# A helical minibinder against an OsmC family protein

The target is an OsmC family protein from Rhodobacterales.

Target sequence: MQLEVSFRKVAGTGAALGWAGSRTVVADRRAGSAGGLGLGLSGGELMALALGAGYFNQLHFSAEALGIEISDAEVDVRVDFDGDPLRVAGATVDVRLAVEGSEADKARLLEHAERESTISGSVVNGFPVSISQG

Starting binder sequence: SEKMKKVKQKLKEHEERRMKMKKEFIKMVDQHKKDNAKNGGNDLDAALKLIDKIMGQERKAQKEHIPLAKEELKVKKEEQ

The predicted pose of the binder on its target:
């Protein structure tokens, strides 16, 4: 399975429009940061959102796999940046889960999700990135 | 079911329309690039208006999706 996204600079700004399938986002920097206007999401914000959304979706995949019903879920993500050049130094994903069932059901779901999480598991293991120029 | 098949067809048509909108958005960005170059570059006001227009149409597409999602959920409940 392969996922493709694309970005196009909006001429006259430092911002871009991006697409994941048919969905449109704005990418930018904060006002005053390398000509940013604060019109959209930074790369760092998109990475934090990927960790959060990836984990939230994994909770639902795990719930389906185990036959457990989620009644509520909250996911908060902190991403720490450090160094020169600036790099992600770490991330924390805080999960608050409520299920229809026992505490044992909740614990099974959380263990399954932590083991099976695509995005957080990919980040922990690392993966090659190739950058090419046209 | 016939009801679910009908809802899924509506969702497919909506997605096809959104993919056509994406192609239109890319064309609008490309045209803006040409217009910006002809006007000496850096027409910030036109660029901001383009972003606003495209994101407004994205929001409208989401609003059109909501009733289809509700219809799908209703059919799923009826067939349980």
């Amino acid at each position: 399975m392969q996922l493709e996204v694309s970005f196009r600079k909006v001429a006259g700004t430092g911002a871009a429009l991006g697409w994941a399938g048919s969905r449109t986002v704005v990418a930018d920097r904060r006002a005053g940061s390398a000509g940013g206007l604060g019109l959209g999401l930074s790369g760092g914000e998109l990475m934090a959102l990927a960790l959060g959304a990836g984990y939230f979706n994994q909770l639902h995949f795990s719930a389906e796999a185990l036959g457990i019903e989620i009644s509520d879920a909250e996911v908060d993500v902190r991403v720490d940046f450090d160094g020169d050049p600036l790099r992600v130094a770490g991330a924390t994903v805080d999960v608050r889960l409520a299920v229809e069932g026992s505490e044992a059901d909740k614990a099974r779901l959380l263990e399954h999700a932590e083991r099976e999480s695509t995005i957080s598991g990919s980040v922990v293991n690392g993966f090659p990135v190739s950058i090419s120029q046209g | 079911s016939e009801k679910m098949k009908k809802v899924k067809q509506k969702l497919k048509e909506h997605e096809e329309r959104r993919m056509k909108m994406k192609k239109e958005f890319i064309k609008m960005v490309d045209q803006h690039k040409k217009d910006n170059a002809k006007n000496g570059g850096n027409d910030l006001d036109a660029a901001l208006k383009l972003i606003d227009k495209i994101m407004g149409q994205e929001r409208k597409a989401q609003k059109e999706h909501i009733p289809l999602a509700k219809e799908e959920l209703k059919v799923k409940k009826e067939e349980q």

Every structure and every effect on binding described here comes from a computer model, and none has been measured.

## Helix 2 and the target's V10–T13 loop

The first mutant carries A47→G/L73→H, both in the binder's helix 2. A47 only grazes target V10, A11 and T13, and L73 makes no lasting contact with the target. The short version for this pair: likely better binding, so it becomes the incumbent and both swaps carry forward.

G47 grazes the same residues, and H73 stays clear of the target. What changes is nearby, where binder L44 now rests against target T13 and binder L48 leaves target L39. Removing a methyl group may let the helix settle differently against the loop, but neither swap is tested alone, so neither can take the credit.

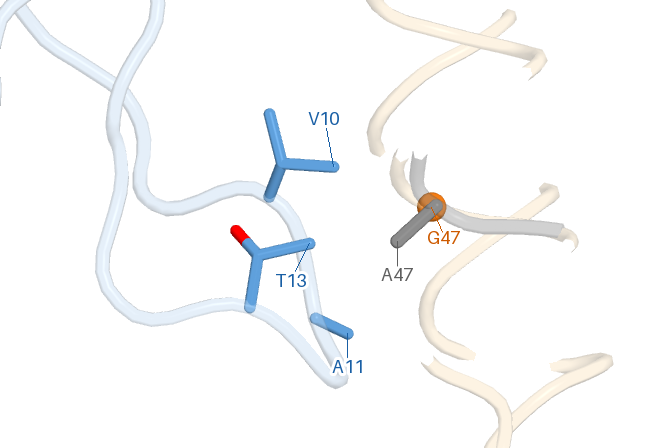
A47→G beside target V10, A11 and T13, with the old side chain in gray, the new one in orange and the target's residues in blue. Only one of the repeated predictions is pictured each time, with dashes for its possible hydrogen bonds; the text goes by what most predictions agree on, which may be fewer bonds.

## Target W19 and the G21–T24 stretch

F25→Y adds a hydroxyl to a helix 1 ring that lies against target W19. Swapping in the tyrosine is predicted to leave the binder weaker than the incumbent. Y25 still meets W19, but binder E58 stops packing against target R23. The site may have little use for a polar group, which costs energy to strip of water.

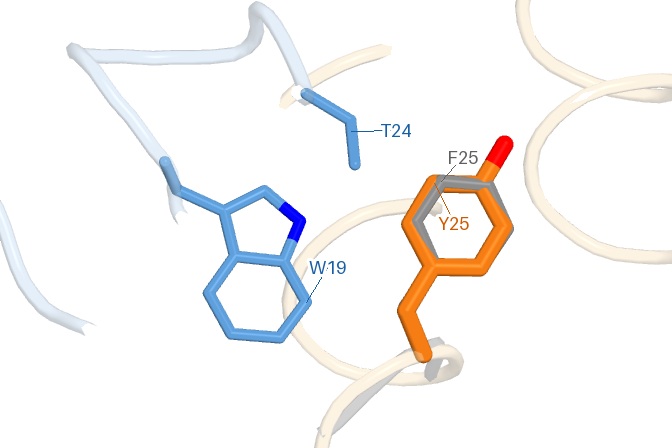
F25→Y with target W19 and T24.

F25→Q replaces the same ring on target W19 with a flexible amide. The way I see it, the prediction is a loss for binding. Q25 packs against W19 and hydrogen-bonds to it. Farther along, binder E15 forms a salt bridge with target R23, and binder R18 both touches and hydrogen-bonds to target S22. Evidently these polar additions do not make up for the phenyl ring, whose flat, nonpolar face is a natural partner for tryptophan.

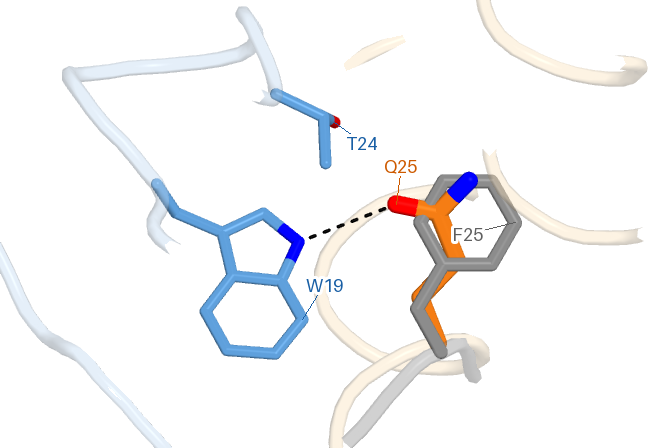
F25→Q next to target W19 and T24.

E58→H alters a helix 2 glutamate that lies along target R23 and T24 and hydrogen-bonds to both the backbone and the side chain of T24. With histidine here: a worse binder, by the model. H58 keeps the packing, and binder R18 moves onto target S22, but the hydrogen bonds to T24 are gone. They are probably what matters, since a carboxylate is well suited to accepting from a strand's backbone NH and a threonine hydroxyl together.

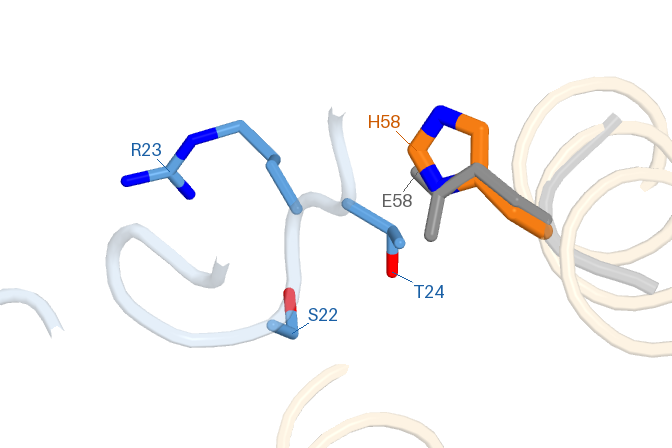
E58→H with target S22, R23 and T24.

M19→Y changes the helix 1 residue covering target G21 and S22. The short version for M19→Y: likely no change, and the incumbent stays. Y19 covers the same loop residues, and the salt bridge from binder E15 to target R23 appears again. This bit of loop seems to accept either large side chain.

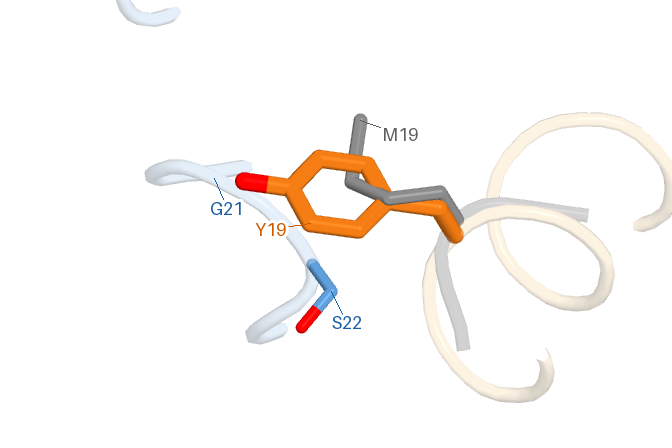
M19→Y over target G21 and S22.

## The nonpolar faces of the two helices

L44→R/I51→Q puts polar side chains at two helix 2 positions, where L44 touches target T13 and I51 touches target V10. Swapping in this pair is expected to leave a far weaker binder. The model cannot place the mutant on the target with confidence, so there are no new contacts to read. Loss of nonpolar cover over the loop is a plausible cause, though I cannot divide the blame.

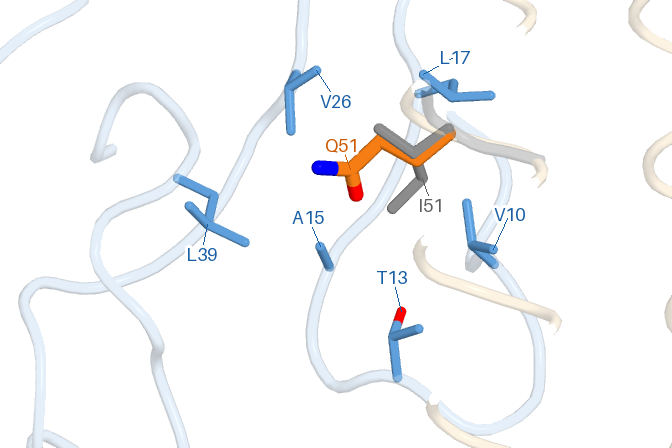
I51→Q among target V10, T13, A15, L17, V26 and L39.

F25→V/V29→Y shifts bulk one turn along helix 1. F25 is the ring against target W19, while V29 just brushes target R8, K9 and L17. The way I see it, this is a large predicted loss for binding. No reliable bound arrangement emerges. Valine may be too short to reach W19, tyrosine may crowd the target's strands, or both may be true.

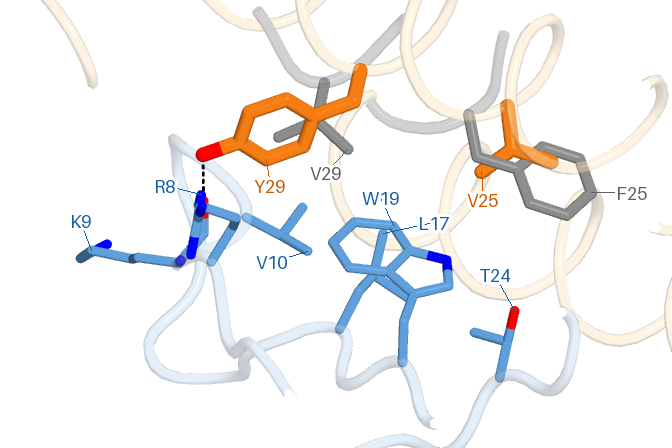
F25→V and V29→Y with target R8, K9, V10, L17, W19 and T24.

F25→L/M55→S trims a side chain on each helix: F25 on target W19, and M55, which lies across target T24 and V26. For this pair: a much worse binder in the prediction. L25 hardly reaches W19, S55 retains only a glancing contact with V26, and binder E58 loses its hydrogen bond to the side chain of target T24. Both swaps withdraw nonpolar surface from the target's strands, which probably loosens the fit enough to disturb the polar contact next door.

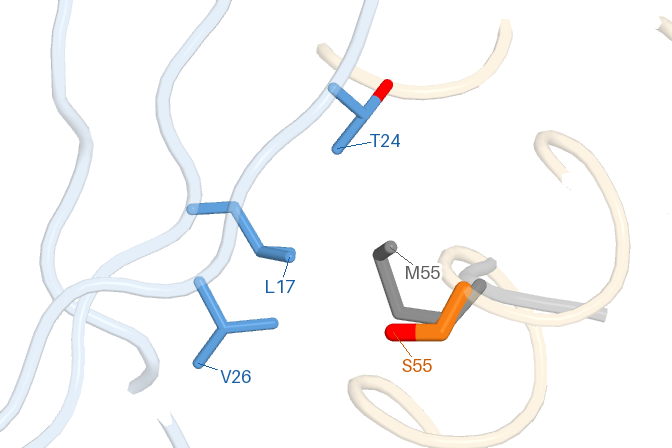
M55→S facing target L17, T24 and V26.

L50→Y enlarges a helix 2 residue that only skims target V10. The short version for L50→Y: likely much worse binding. The model finds no convincing way to seat this mutant, and the leucine's faint contact does not explain so large an effect. A tyrosine might be too big for the space, or might upset the packing between the binder's own helices.

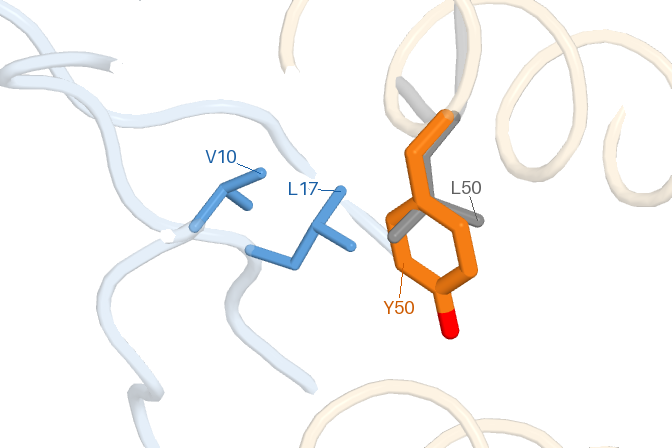
L50→Y near target V10 and L17.

F25→W offers target W19 a larger ring than the phenylalanine that sits against it. Swapping in tryptophan should leave the binder weaker, according to the model. W25 still packs on W19, and binder E15 pairs with target R23, but binder E58 slips off R23 as it does with Y25. Larger rings and a polar chain all fall short here, so I infer that the site suits phenylalanine's particular size and lack of polarity.

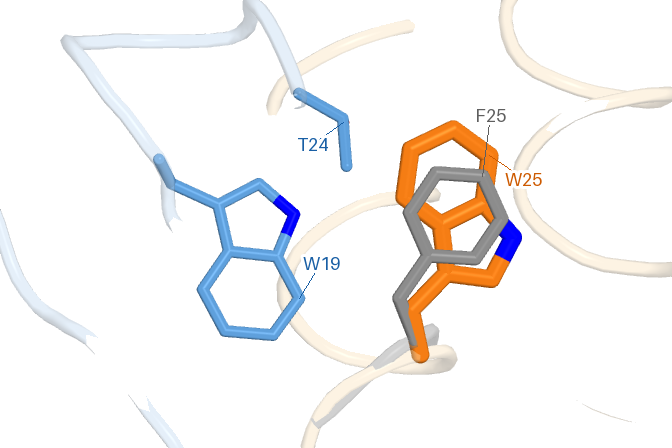
F25→W beside target W19 and T24.

## Helix 1 and target A11

R18→K/H32→F changes two well-separated positions on helix 1. R18 lightly touches target S22 and R23, while H32 rests on target A11 and hydrogen-bonds to its backbone. The way I see it, the model makes this a heavy loss for binding. K18 packs against S22, and F32 stays on A11, but a phenyl ring cannot supply the histidine's hydrogen bond. That missing bond is an appealing explanation, although the arginine's removal could matter as much.

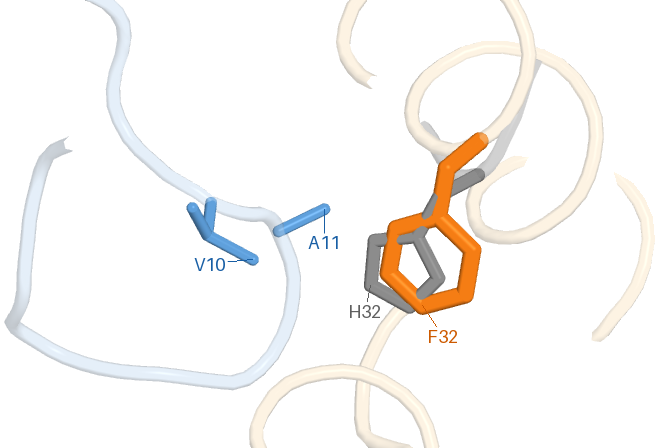
H32→F with target V10 and A11.

H32→Y/I51→S alters both the histidine bonded to the backbone of target A11 and the isoleucine against target V10. Taken together: a far worse binder, computationally. No trustworthy complex is predicted. Tyrosine can hydrogen-bond, but its hydroxyl sits farther out than histidine's nitrogens, and serine offers V10 little to pack against. The binder may be losing its hold on this loop from both helices at once.

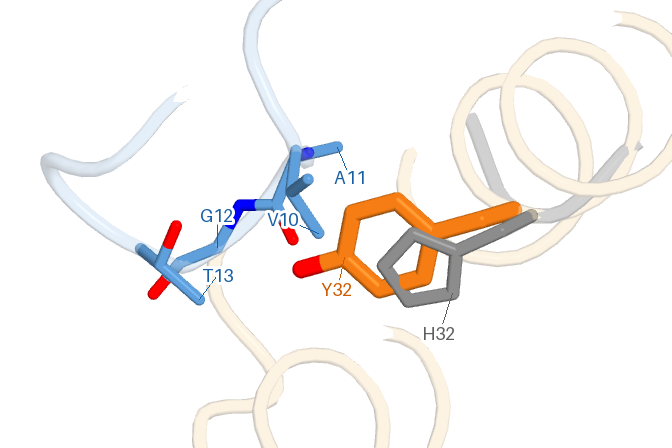
H32→Y, laid onto the earlier design's pose, with target V10, A11, G12 and T13.

K33→E reverses the charge of a helix 1 residue that makes only fleeting contact with target A11. The short version for K33→E: likely better binding. This mutant becomes the incumbent, carrying G47, H73 and E33 forward.

E33 now packs against A11. Target R8 and K9 lie just before that loop, so an acid may be more comfortable here than a lysine. No salt bridge appears in this mutant, however, and the charge argument remains an inference.

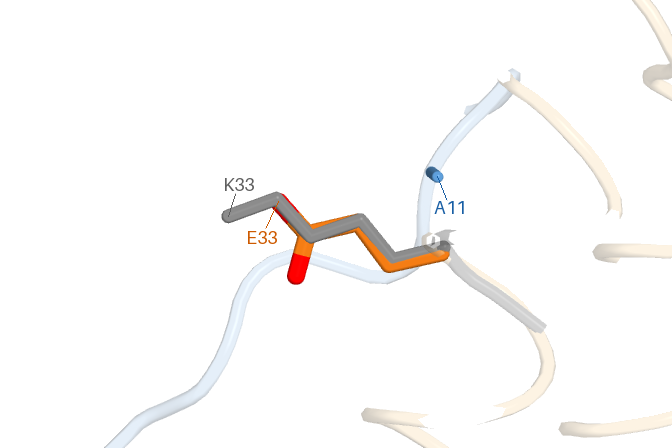
K33→E next to target A11.

K12→R exchanges one positive side chain for another early in helix 1, where the lysine has no persistent contact with the target. Swapping in arginine is predicted to leave the binder about as good as before, and the swap is not kept. R12 also stays away from the target, so there is little for it to change.

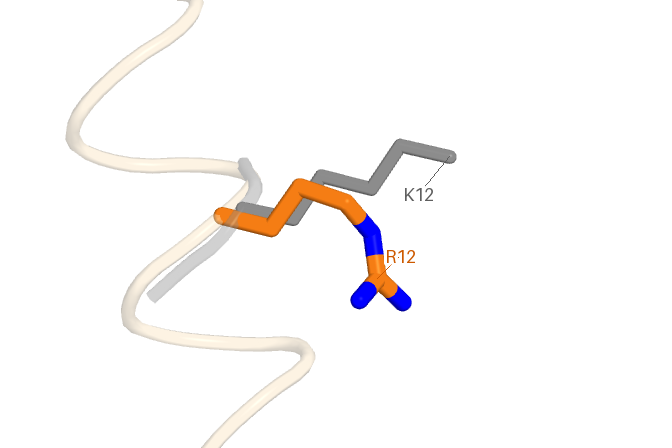
K12→R, with no target residue close enough to be drawn.

## Contacts around target V10, W19 and R23

I51→R/E58→K puts two positive charges on helix 2, replacing the isoleucine on target V10 and the glutamate that touches target R23 and hydrogen-bonds to T24. The way I see it, binding takes a large predicted loss. The model cannot settle on a bound position. Either swap could be responsible: arginine brings charge to a nonpolar contact, while lysine cannot accept the glutamate's hydrogen bonds and may be repelled by target R23.

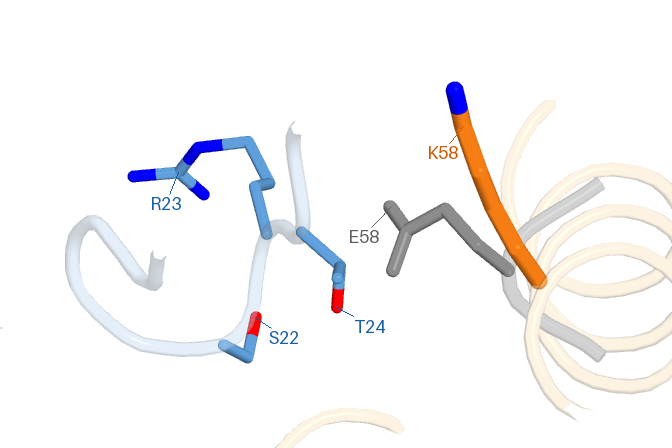
E58→K, laid onto the earlier design's pose, with target S22, R23 and T24.

R18→Q/I51→V is chemically milder, neutralizing the arginine that brushes target S22 and R23 and shortening the isoleucine on target V10 by one carbon. This combination: a much worse binder, as modelled. Q18 grazes only S22, V51 still meets V10, and binder L48 regains contact with target L39. These small shifts do not account for the size of the drop, and the two swaps cannot be separated.

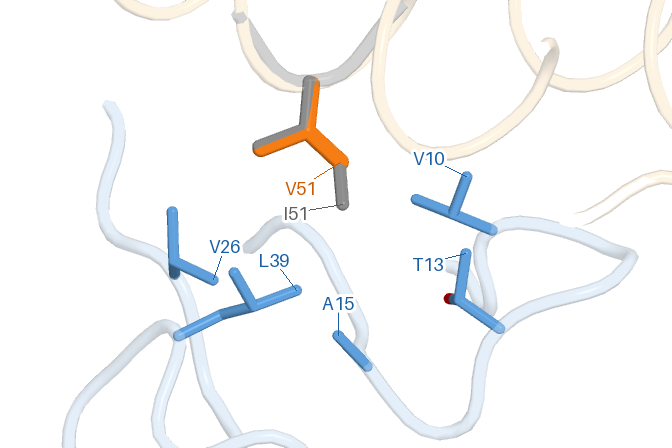
I51→V among target V10, T13, A15, V26 and L39.

I26→E places an acid where a helix 1 isoleucine rests against target W19. The short version for I26→E: likely no real change, so the incumbent keeps I26.

The contacts rearrange considerably all the same. E26 still packs against W19, binder V29 meets target R8, and binder E33 trades its contact with target A11 for a salt bridge to R8. Meanwhile, binder F25 comes off W19 and binder K22 loses its hydrogen bond to the backbone of target G21. Gains and losses appear to cancel.

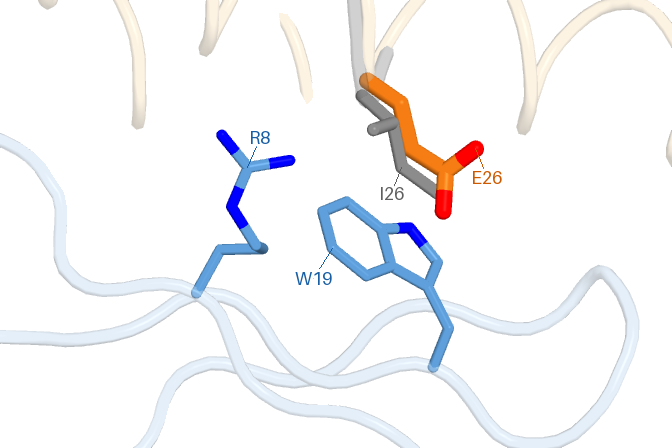
I26→E with target R8 and W19.

R18→Y puts an aromatic ring in place of the helix 1 arginine that skims target S22 and R23. Swapping in tyrosine is expected to leave the binder far weaker. Y18 packs against both residues and hydrogen-bonds to R23, but binder E58 loses its bond to the backbone of target T24, and binder E33 comes off target A11.

A closer local fit may come at the expense of the wider interface. The mutants containing K18 and Q18 also fare badly, albeit alongside other swaps, so the arginine may do more than its light contacts suggest.

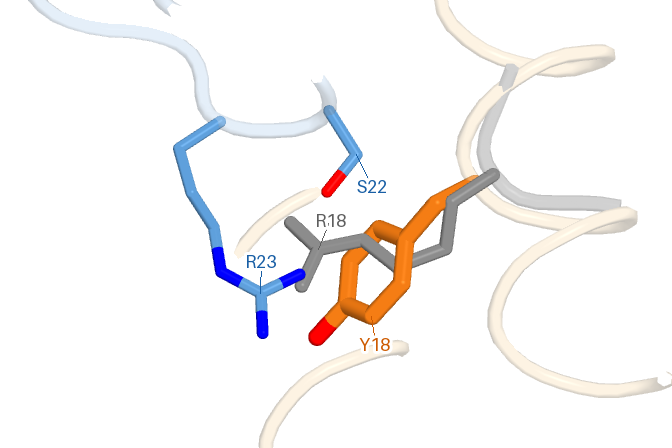
R18→Y beside target S22 and R23.

## The whole interface

The best design overall is A47→G/L73→H/K33→E. It is predicted to bind far better than the starting design, and its interface is modelled with confidence.

Final binder sequence: SEKMKKVKQKLKEHEERRMKMKKEFIKMVDQHEKDNAKNGGNDLDAGLKLIDKIMGQERKAQKEHIPLAKEEHKVKKEEQ

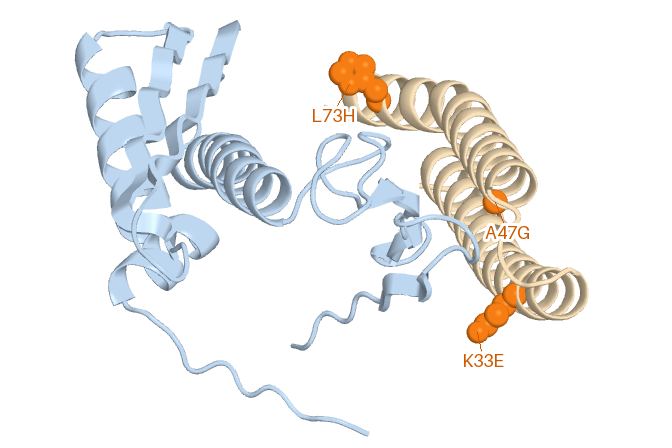
The final complex, with the target in pale blue, the binder in pale orange and the side chains that differ from the start as orange spheres.

The predictions favor nonpolar cover over the target's strands and the adjoining loop. On helix 1, that means phenylalanine at 25 against target W19, with K22 and I26 alongside. On helix 2, L44 meets target T13, I51 meets V10, I54 meets L17 and M55 spans T24 and V26. The case for L44, I51 and M55 rests on double mutants, and I54 is untested.

They also favor polar side chains that reach the target's backbone. The clearest is glutamate at binder 58, bonded to target T24. Histidine at 32, bonded to target A11, looks worth keeping too, though it is never changed alone. Glutamate is preferred to lysine at 33, and G47 and H73 are supported only as a pair. Positions 12, 19 and 26 tolerate the swaps tried.

The predictions argue against replacing the binder's F25 or E58, shrinking its nonpolar contacts or making those on helix 2 polar, and putting tyrosine at 18 or 50. Even lightly touching residues such as R18 and L50 can matter, and a new hydrogen bond or salt bridge does not by itself bring better predicted binding to this target.